Substitutions in a Minibinder for FlgN

The target is the FlgN protein from Pseudobutyrivibrio: MASLMDELLLTMDGETEQYEKLISLNGEKKDSIIHKKLDVLEAITAQEQAIADSLLELEKRRVKLLGSIATVMGHDGEQISVSWMIDNLSNQPVEQQQLINARGRLKEAASNVQVLNNQVQALLRQALEMVDFDIQLIKSIKQAPQTSNYGRDANTTGSVLSRSGFDAKQ

The starting binder has 69 residues: KKKKKIKKYKKLASKLRKMAVSFWKKVMKAAKKDGDDDDPDKKKKYLLLAAHIFDLYLDFVIAFRLFRI

The predicted pose of the binder on its target:
């Protein structure tokens, strides 16, 4: 019979693993956006949706376990957190340290995903701007009864230079 | 009052997840039903937008979970 604490620690480690899967997909996702590998981006997004589903189920399990632990600790009906448990386990230092470590790993993995996701969002915004510019350029060419010299002005070359943001190695 | 905040979070997270999935399904269904390649830049735009909306959903959910854990 596994203890509620052991089940909580396993659930948190499962959550950390799912965030680490998201981290592992990040490099290929960025590459797929930069190099317009839309079939790869589609496949990665589907994997991320499945990981998000797993994270939702693991969060539900963690909350349910915390409710059961609250009852055992004499706080029936209260919605406690992992941080609250850590603050209330000073008389059980081994269990307290296990939770501190698991929370630390989980917070670090989730924070890393957030940083990487912000980078991907910036790339997606840039990619969308380039696609919109290409659509408008095509519309201008189709509508231009005038000569092509009007459509070849410096604005077109300027938009090509904006791709340097995707090639930044920083 | 904690219960009210958690209920609002669950409602908002569920709404964002449903919107992201629904939009993604609509984009993919439209691409398959048409089978039309006349405007590959438009198909590219829809895929990038669907991915961007999903990333916004992830960012919100992660930020809220980090706050609550």
């Amino acid at each position: 019979m596994a203890s509620l604490m052991d089940e909580l620690l396993l659930t948190m480690d499962g959550e950390t693993e799912q965030y680490e899967k998201l981290i592992s997909l990040n490099g290929e996702k960025k590459d797929s956006i930069i190099h317009k590998k839309l079939d790869v981006l589609e496949a990665i997004t589907a994997q991320e949706q499945a990981i998000a589903d797993s994270l939702l189920e693991l969060e539900k399990r963690r909350v349910k376990l915390l409710g059961s632990i609250a009852t055992v600790m004499g706080h029936d009906g209260e919605q406690i957190s992992v941080s609250w448990m850590i603050d209330n386990l000073s008389n059980q230092p081994v269990e307290q340290q296990q939770l501190i470590n698991a929370r630390g790993r989980l917070k670090e993995a989730a924070s890393n995903v957030q940083v990487l996701n912000n980078q991907v969002q910036a790339l997606l915004r840039q990619a969308l701007e380039m696609v919109d510019f290409d659509i408008q350029l095509i519309k201008s060419i189709k509508q231009a009864p005038q000569t092509s010299n009007y459509g070849r002005d410096a604005n077109t070359t300027g938009s090509v230079l904006s791709r340097s943001g995707f090639d930044a190695k920083q | 009052k904690k219960k009210k905040k958690i209920k609002k979070y669950k409602k908002l997270a569920s709404k964002l997840r449903k919107m992201a999935v629904s939009f993604w399904k609509k984009v993919m269904k439209a691409a398959k039903k048409d089978g039309d390649d006349d405007d590959p830049d438009k198909k590219k735009k829809y895929l990038l937008l669907a991915a961007h909306i999903f990333d916004l959903y992830l960012d919100f959910v992660i930020a809220f979970r980090l706050f609550r854990i």

All structures and binding outcomes here are computed predictions, not measurements.

Problem. In the binder's second helix, Leu48 rests on the target's Ala127 and Leu128, Leu49 meets Leu128, and Asp59 grazes Gln114 and its neighbors. Does Leu48→Asn + Leu49→Phe + Asp59→Glu strengthen the modelled hold on the target?

Solution. No, predicted binding gets far weaker, and the mutant cannot be placed reliably. Polar asparagine probably suits that hydrophobic patch poorly, though no substitution is tested alone.

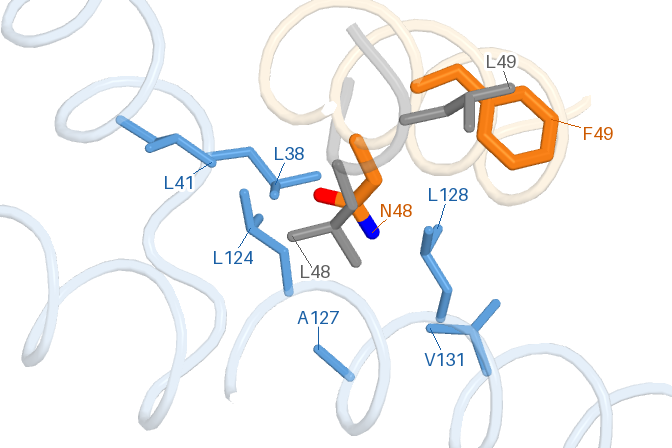
Leu48→Asn + Leu49→Phe near the target's Ala127 and Leu128, with old side chains gray, new ones orange and target residues blue. The close-ups each come from a single predicted structure, whose polar contacts are dashed; some don't hold up in repeat predictions, and the text doesn't count them.

Problem. The binder's Ile62 nestles against the target's Tyr19, Ala110, Val113 and Gln114. Is Ile62→Lys predicted to strengthen or weaken binding?

Solution. It is predicted to weaken it. No dependable binding arrangement emerges, plausibly because a charge is costly to bury in this largely nonpolar pocket.

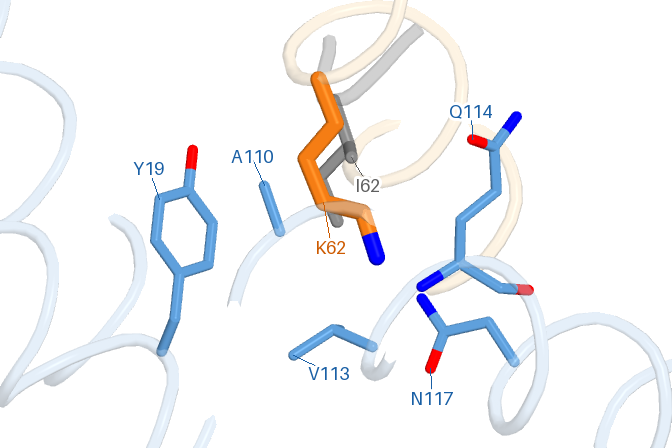
Ile62→Lys with the target's Tyr19, Ala110, Val113 and Gln114.

Problem. Trp24, in the binder's first helix, lies across the target's Glu42, Thr45 and Gln49. What is the expected affinity change for Trp24→Leu?

Solution. An increase, so the substitution is kept. Leucine only brushes Gln49, while the binder's Asp59 gains a hydrogen bond to the target's Gln114. Removing a bulky ring from this polar surface may let the binder settle differently.

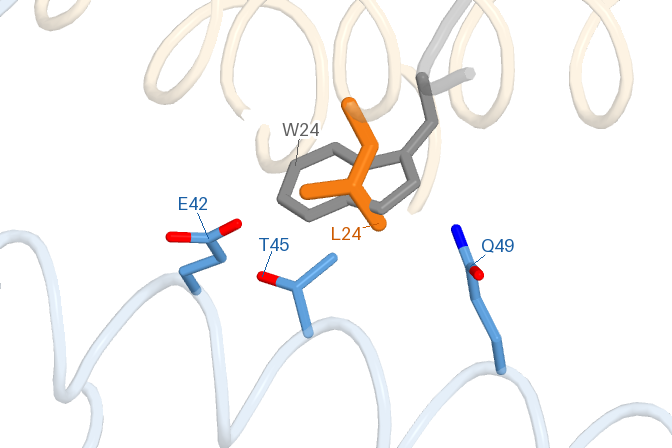
Trp24→Leu with the target's Glu42, Thr45 and Gln49.

Problem. The binder's Lys43, in the second helix, has no lasting target contact. Is Lys43→Arg bad news for binding?

Solution. No, it is good news: predicted binding rises, and arginine stays. It forms a salt bridge with the target's Glu42, probably helped by its longer reach and broad charged tip.

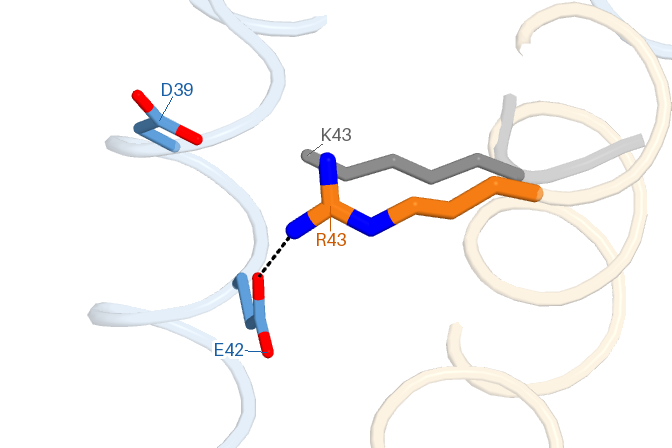
Lys43→Arg with the target's Asp39 and Glu42.

Problem. The binder's Asp41 touches the target's Ile135, Leu47 sits against Leu38, Leu41 and Glu42, and Phe64 has no stable target contact. Is Asp41→Val + Leu47→Tyr + Phe64→Asn a gain, a loss or a wash?

Solution. A large predicted loss. Val41 adds contact with the target's Ile138, but Tyr47 leaves both target leucines and hydrogen-bonds to Glu42, which loses its bridge to the binder's Arg43. Those losses may matter, as may any role of Phe64 in the binder's fold.

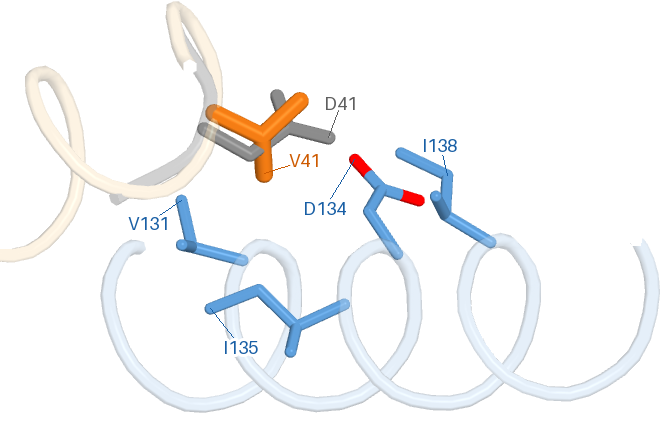
Asp41→Val with the target's Val131, Asp134, Ile135 and Ile138.

Problem. The binder's Arg65 forms a salt bridge with the target's Glu59 and a hydrogen bond with Tyr19. Is Arg65→Tyr expected to bind more tightly than the best design so far?

Solution. No, predicted binding is weaker. Tyrosine hydrogen-bonds to the target's Glu15 and leans on Arg62 and Leu106. These contacts apparently do not make up for leaving Glu59 and Tyr19.

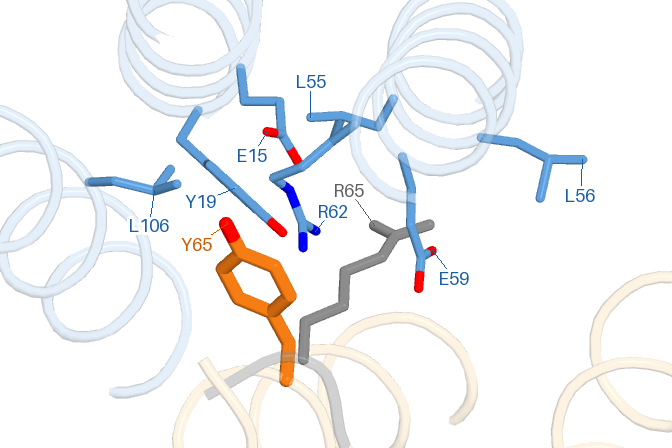
Arg65→Tyr with the target's Glu15, Tyr19, Glu59, Arg62 and Leu106.

Problem. The binder's His52 contacts the target's Leu124 and Leu128, Phe54 covers Glu48, Gln49 and Ala52, and Ala63 skims Gln114. Does His52→Asp + Phe54→Val + Ala63→Glu strengthen the modelled grip?

Solution. No, predicted binding gets much weaker. Asp52 hardly reaches the target, Val54 shifts from the target's Ala52 to Thr45, and Glu63 finds no partner. A charge beside leucines and the loss of an aromatic ring are both plausible causes.

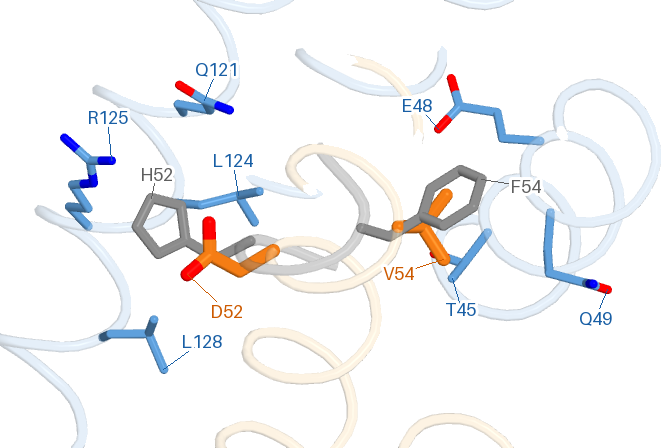
His52→Asp + Phe54→Val with the target's Glu48, Gln49, Leu124 and Leu128.

Problem. The binder's Asp55 pairs with the target's Lys29 and contacts Asn117 and Gln121, while Arg65 holds Glu59 and Tyr19. Is Asp55→Ile + Arg65→Leu predicted to strengthen or weaken binding?

Solution. Neither; predicted binding stays about the same, and the pair is not kept. Ile55 lies against the target's Asn117, Val120 and Gln121, and Leu65 against Leu55 and Glu59. Nonpolar packing may offset the lost salt bridges.

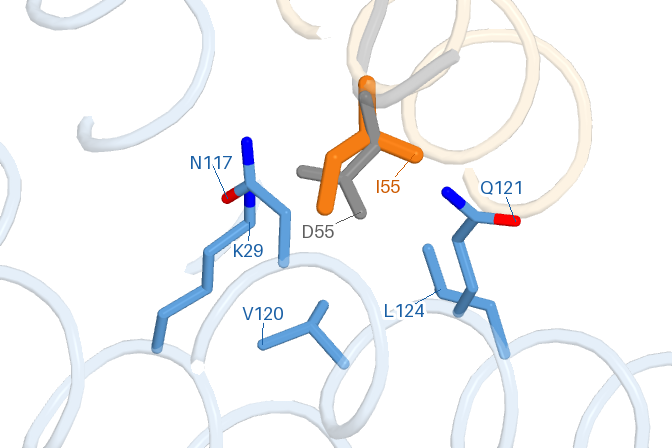
Asp55→Ile with the target's Lys29, Asn117, Val120 and Gln121.

Problem. The binder's Lys44 touches the target's Leu38 and Val131, and Leu66 touches Lys107 and Ala110. What is the expected affinity change for Lys44→Phe + Leu66→Met?

Solution. An increase, and both carry forward. The old contacts persist, while Phe44 adds the target's Lys36 and Met66 adds Leu106. A ring likely suits the greasy patch better than a charge, and flexible methionine reaches farther, though the credit cannot be divided.

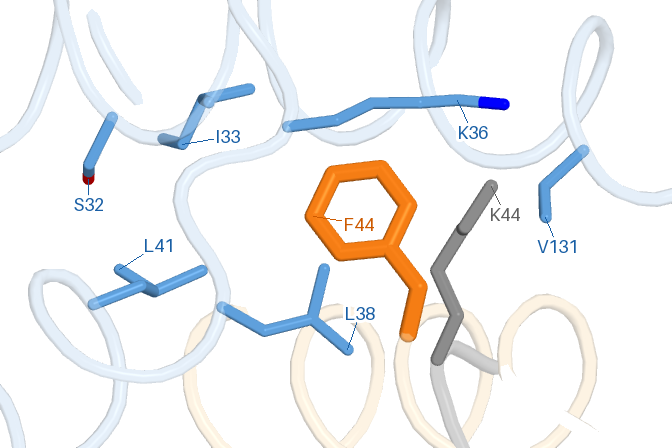
Lys44→Phe with the target's Lys36, Leu38 and Val131.

Problem. The binder's Asp37, in the second helix, forms a salt bridge with the target's Lys142. Is Asp37→Val bad news for binding?

Solution. Yes, predicted binding suffers. Valine keeps no regular target contact, so the missing charge pair is the likely cause.

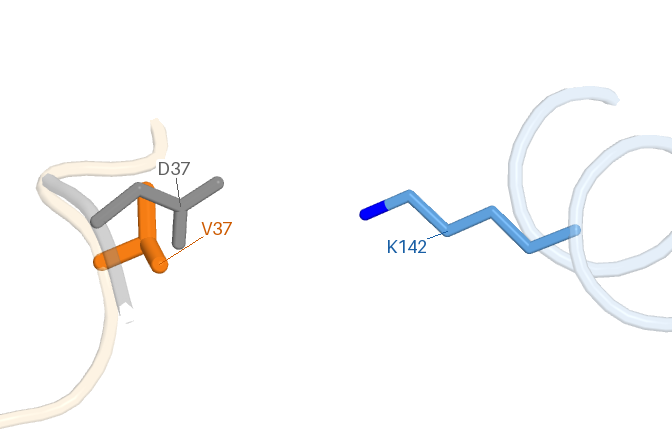
Asp37→Val with the target's Lys142.

Problem. The binder's Val21 grazes the target's Gln49, Pro40 grazes Leu38, and His52 now hydrogen-bonds to Gln121. Is Val21→Asp + Pro40→Phe + His52→Trp a gain, a loss or a wash?

Solution. A predicted gain, and all three are kept. Phe40 settles against the target's Lys36 and Leu38, Trp52 against Leu128, and Asp21 remains peripheral. The binder's Asp38 gains a salt bridge to the target's Lys142, while Arg43 loses its bridges. The new rings may help by covering leucines, but neither is tested alone.

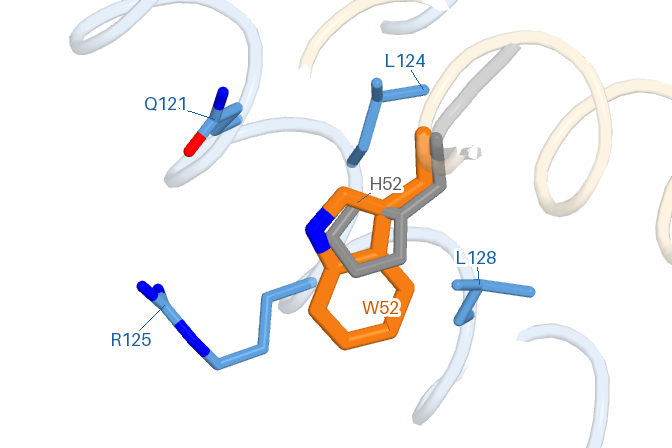
His52→Trp with the target's Gln121, Leu124, Arg125 and Leu128.

Problem. Leu16, in the binder's first helix, makes no sustained target contact. Is Leu16→Ser expected to bind more tightly than the best design so far?

Solution. No, predicted binding is weaker. Serine also stays clear of the target, yet the binder's Arg65 loses its bridge to the target's Glu59, and Ile69 leaves Leu106. The effect seems indirect, perhaps through looser packing between the binder's helices.

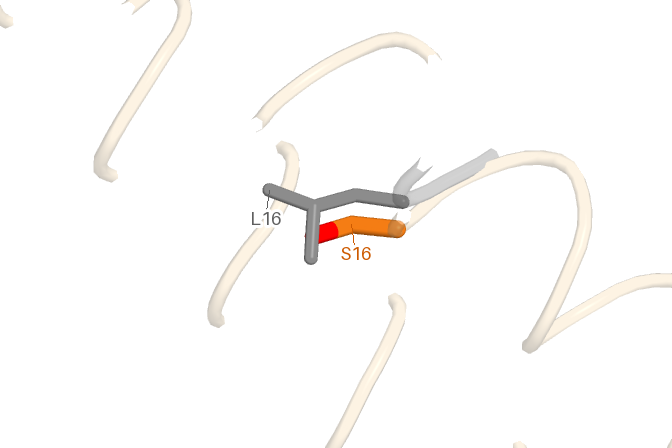
Leu16→Ser, with no target residue near enough to draw.

Problem. The binder's Asp55 pairs with the target's Lys29, Asp59 hydrogen-bonds to Gln121, and Val61 has no regular target contact. Does Asp55→Ile + Asp59→Asn + Val61→Ile strengthen the modelled hold?

Solution. No, predicted binding gets weaker. Ile55 meets the target's Asn117 and Val120, Asn59 hydrogen-bonds to Gln114, Asn117 and Asn118, and Ile61 finds no partner. Losing the Lys29 bridge may contribute, but Ile55 also appeared in a neutral mutant, so it cannot be singled out.

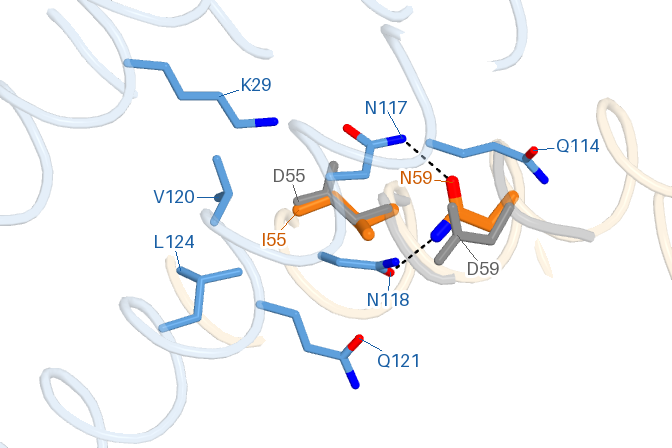
Asp55→Ile + Asp59→Asn with the target's Lys29, Gln114, Asn117, Asn118, Val120 and Gln121.

Problem. The binder's C-terminal Ile69 tucks against the target's Arg62, Val82, Leu106 and Lys107, with backbone hydrogen bonds to Val82 and Ser83. Is Ile69→Leu predicted to strengthen or weaken binding?

Solution. Neither; predicted binding barely moves, and isoleucine stays. Leucine keeps the packing and the bonds between backbones, and adds the target's Arg103. This site apparently accepts either isomer.

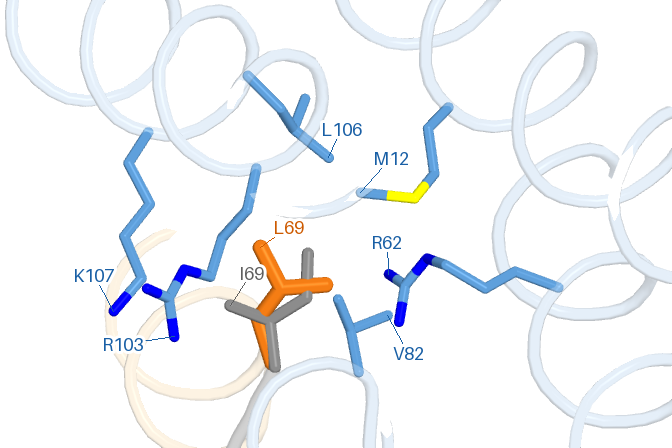
Ile69→Leu with the target's Arg62, Val82, Arg103, Leu106 and Lys107.

Problem. The binder's Phe54 covers the target's Glu48, Gln49 and Ala52, and Ile69 sits by Val82 and Leu106. What is the expected affinity change for Phe54→Thr + Ile69→Leu?

Solution. A decrease. Thr54 touches the target's Thr45 and hydrogen-bonds to Gln49, but leaves Ala52. Since Ile69→Leu alone is neutral, Phe54→Thr is the likely cause: a small polar group probably cannot replace the ring's broad coverage.

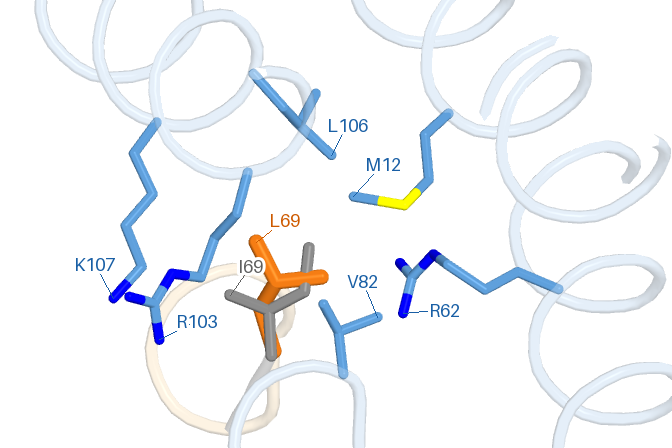
Ile69→Leu with the target's Met12, Arg62, Val82, Arg103, Leu106 and Lys107.

Problem. The binder's Asp38 pairs with the target's Lys142, while Val61 and Phe64 have no lasting target contacts. Is Asp38→Lys + Val61→Ile + Phe64→Val bad news for binding?

Solution. Yes, predicted binding suffers. None of the new residues engages the target. Reversing the charge near Lys142 is a plausible cause, although the other two substitutions could disturb the binder's fold.

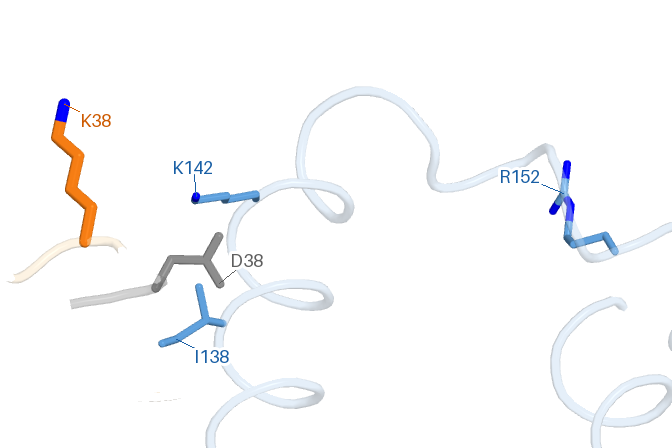
Asp38→Lys with the target's Ile138, Lys142 and Arg152.

The best design overall carries Val21→Asp + Trp24→Leu + Pro40→Phe + Lys43→Arg + Lys44→Phe + His52→Trp + Leu66→Met. It is predicted to bind far better than the start, with a confidently modelled interface.

Its sequence is: KKKKKIKKYKKLASKLRKMADSFLKKVMKAAKKDGDDDDFDKRFKYLLLAAWIFDLYLDFVIAFRMFRI

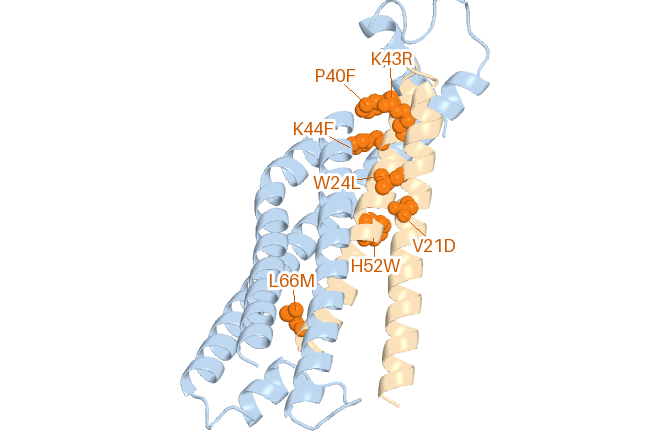
The final complex, with the target pale blue, the binder pale orange and side chains that differ from the start as orange spheres.

The predictions favor a long hydrophobic face on the binder's second helix. The best design sets aromatic rings at 40 and 44 against the target's Lys36 and Leu38, and Leu47 against Leu38 and Leu41. Its Leu48, Leu49 and Trp52 cover the target's Leu128, and Phe54 spans Glu48, Gln49 and Ala52. Farther along, the models favor nonpolar Ile62 by the target's Tyr19 and Val113, methionine at 66 by Leu106, and isoleucine or leucine at 69 by Val82.

Around that face, they favor binder aspartates at 37 and 38 near the target's Lys142, and arginine over lysine at 43, although its salt bridge does not persist. The binder's Asp55 and Arg65 pair with the target's Lys29 and Glu59, but replacing both with aliphatic residues is tolerated. In the first helix, leucine is preferred to tryptophan at 24 and to serine at 16.

The predictions argue against a charge at binder position 62, tyrosine at 65, a small side chain at 54 and removing acidic residues near the target's Lys142. Less certainly, since the evidence comes from combined substitutions, they also disfavor tyrosine at 47 and small polar residues at 48 and 52.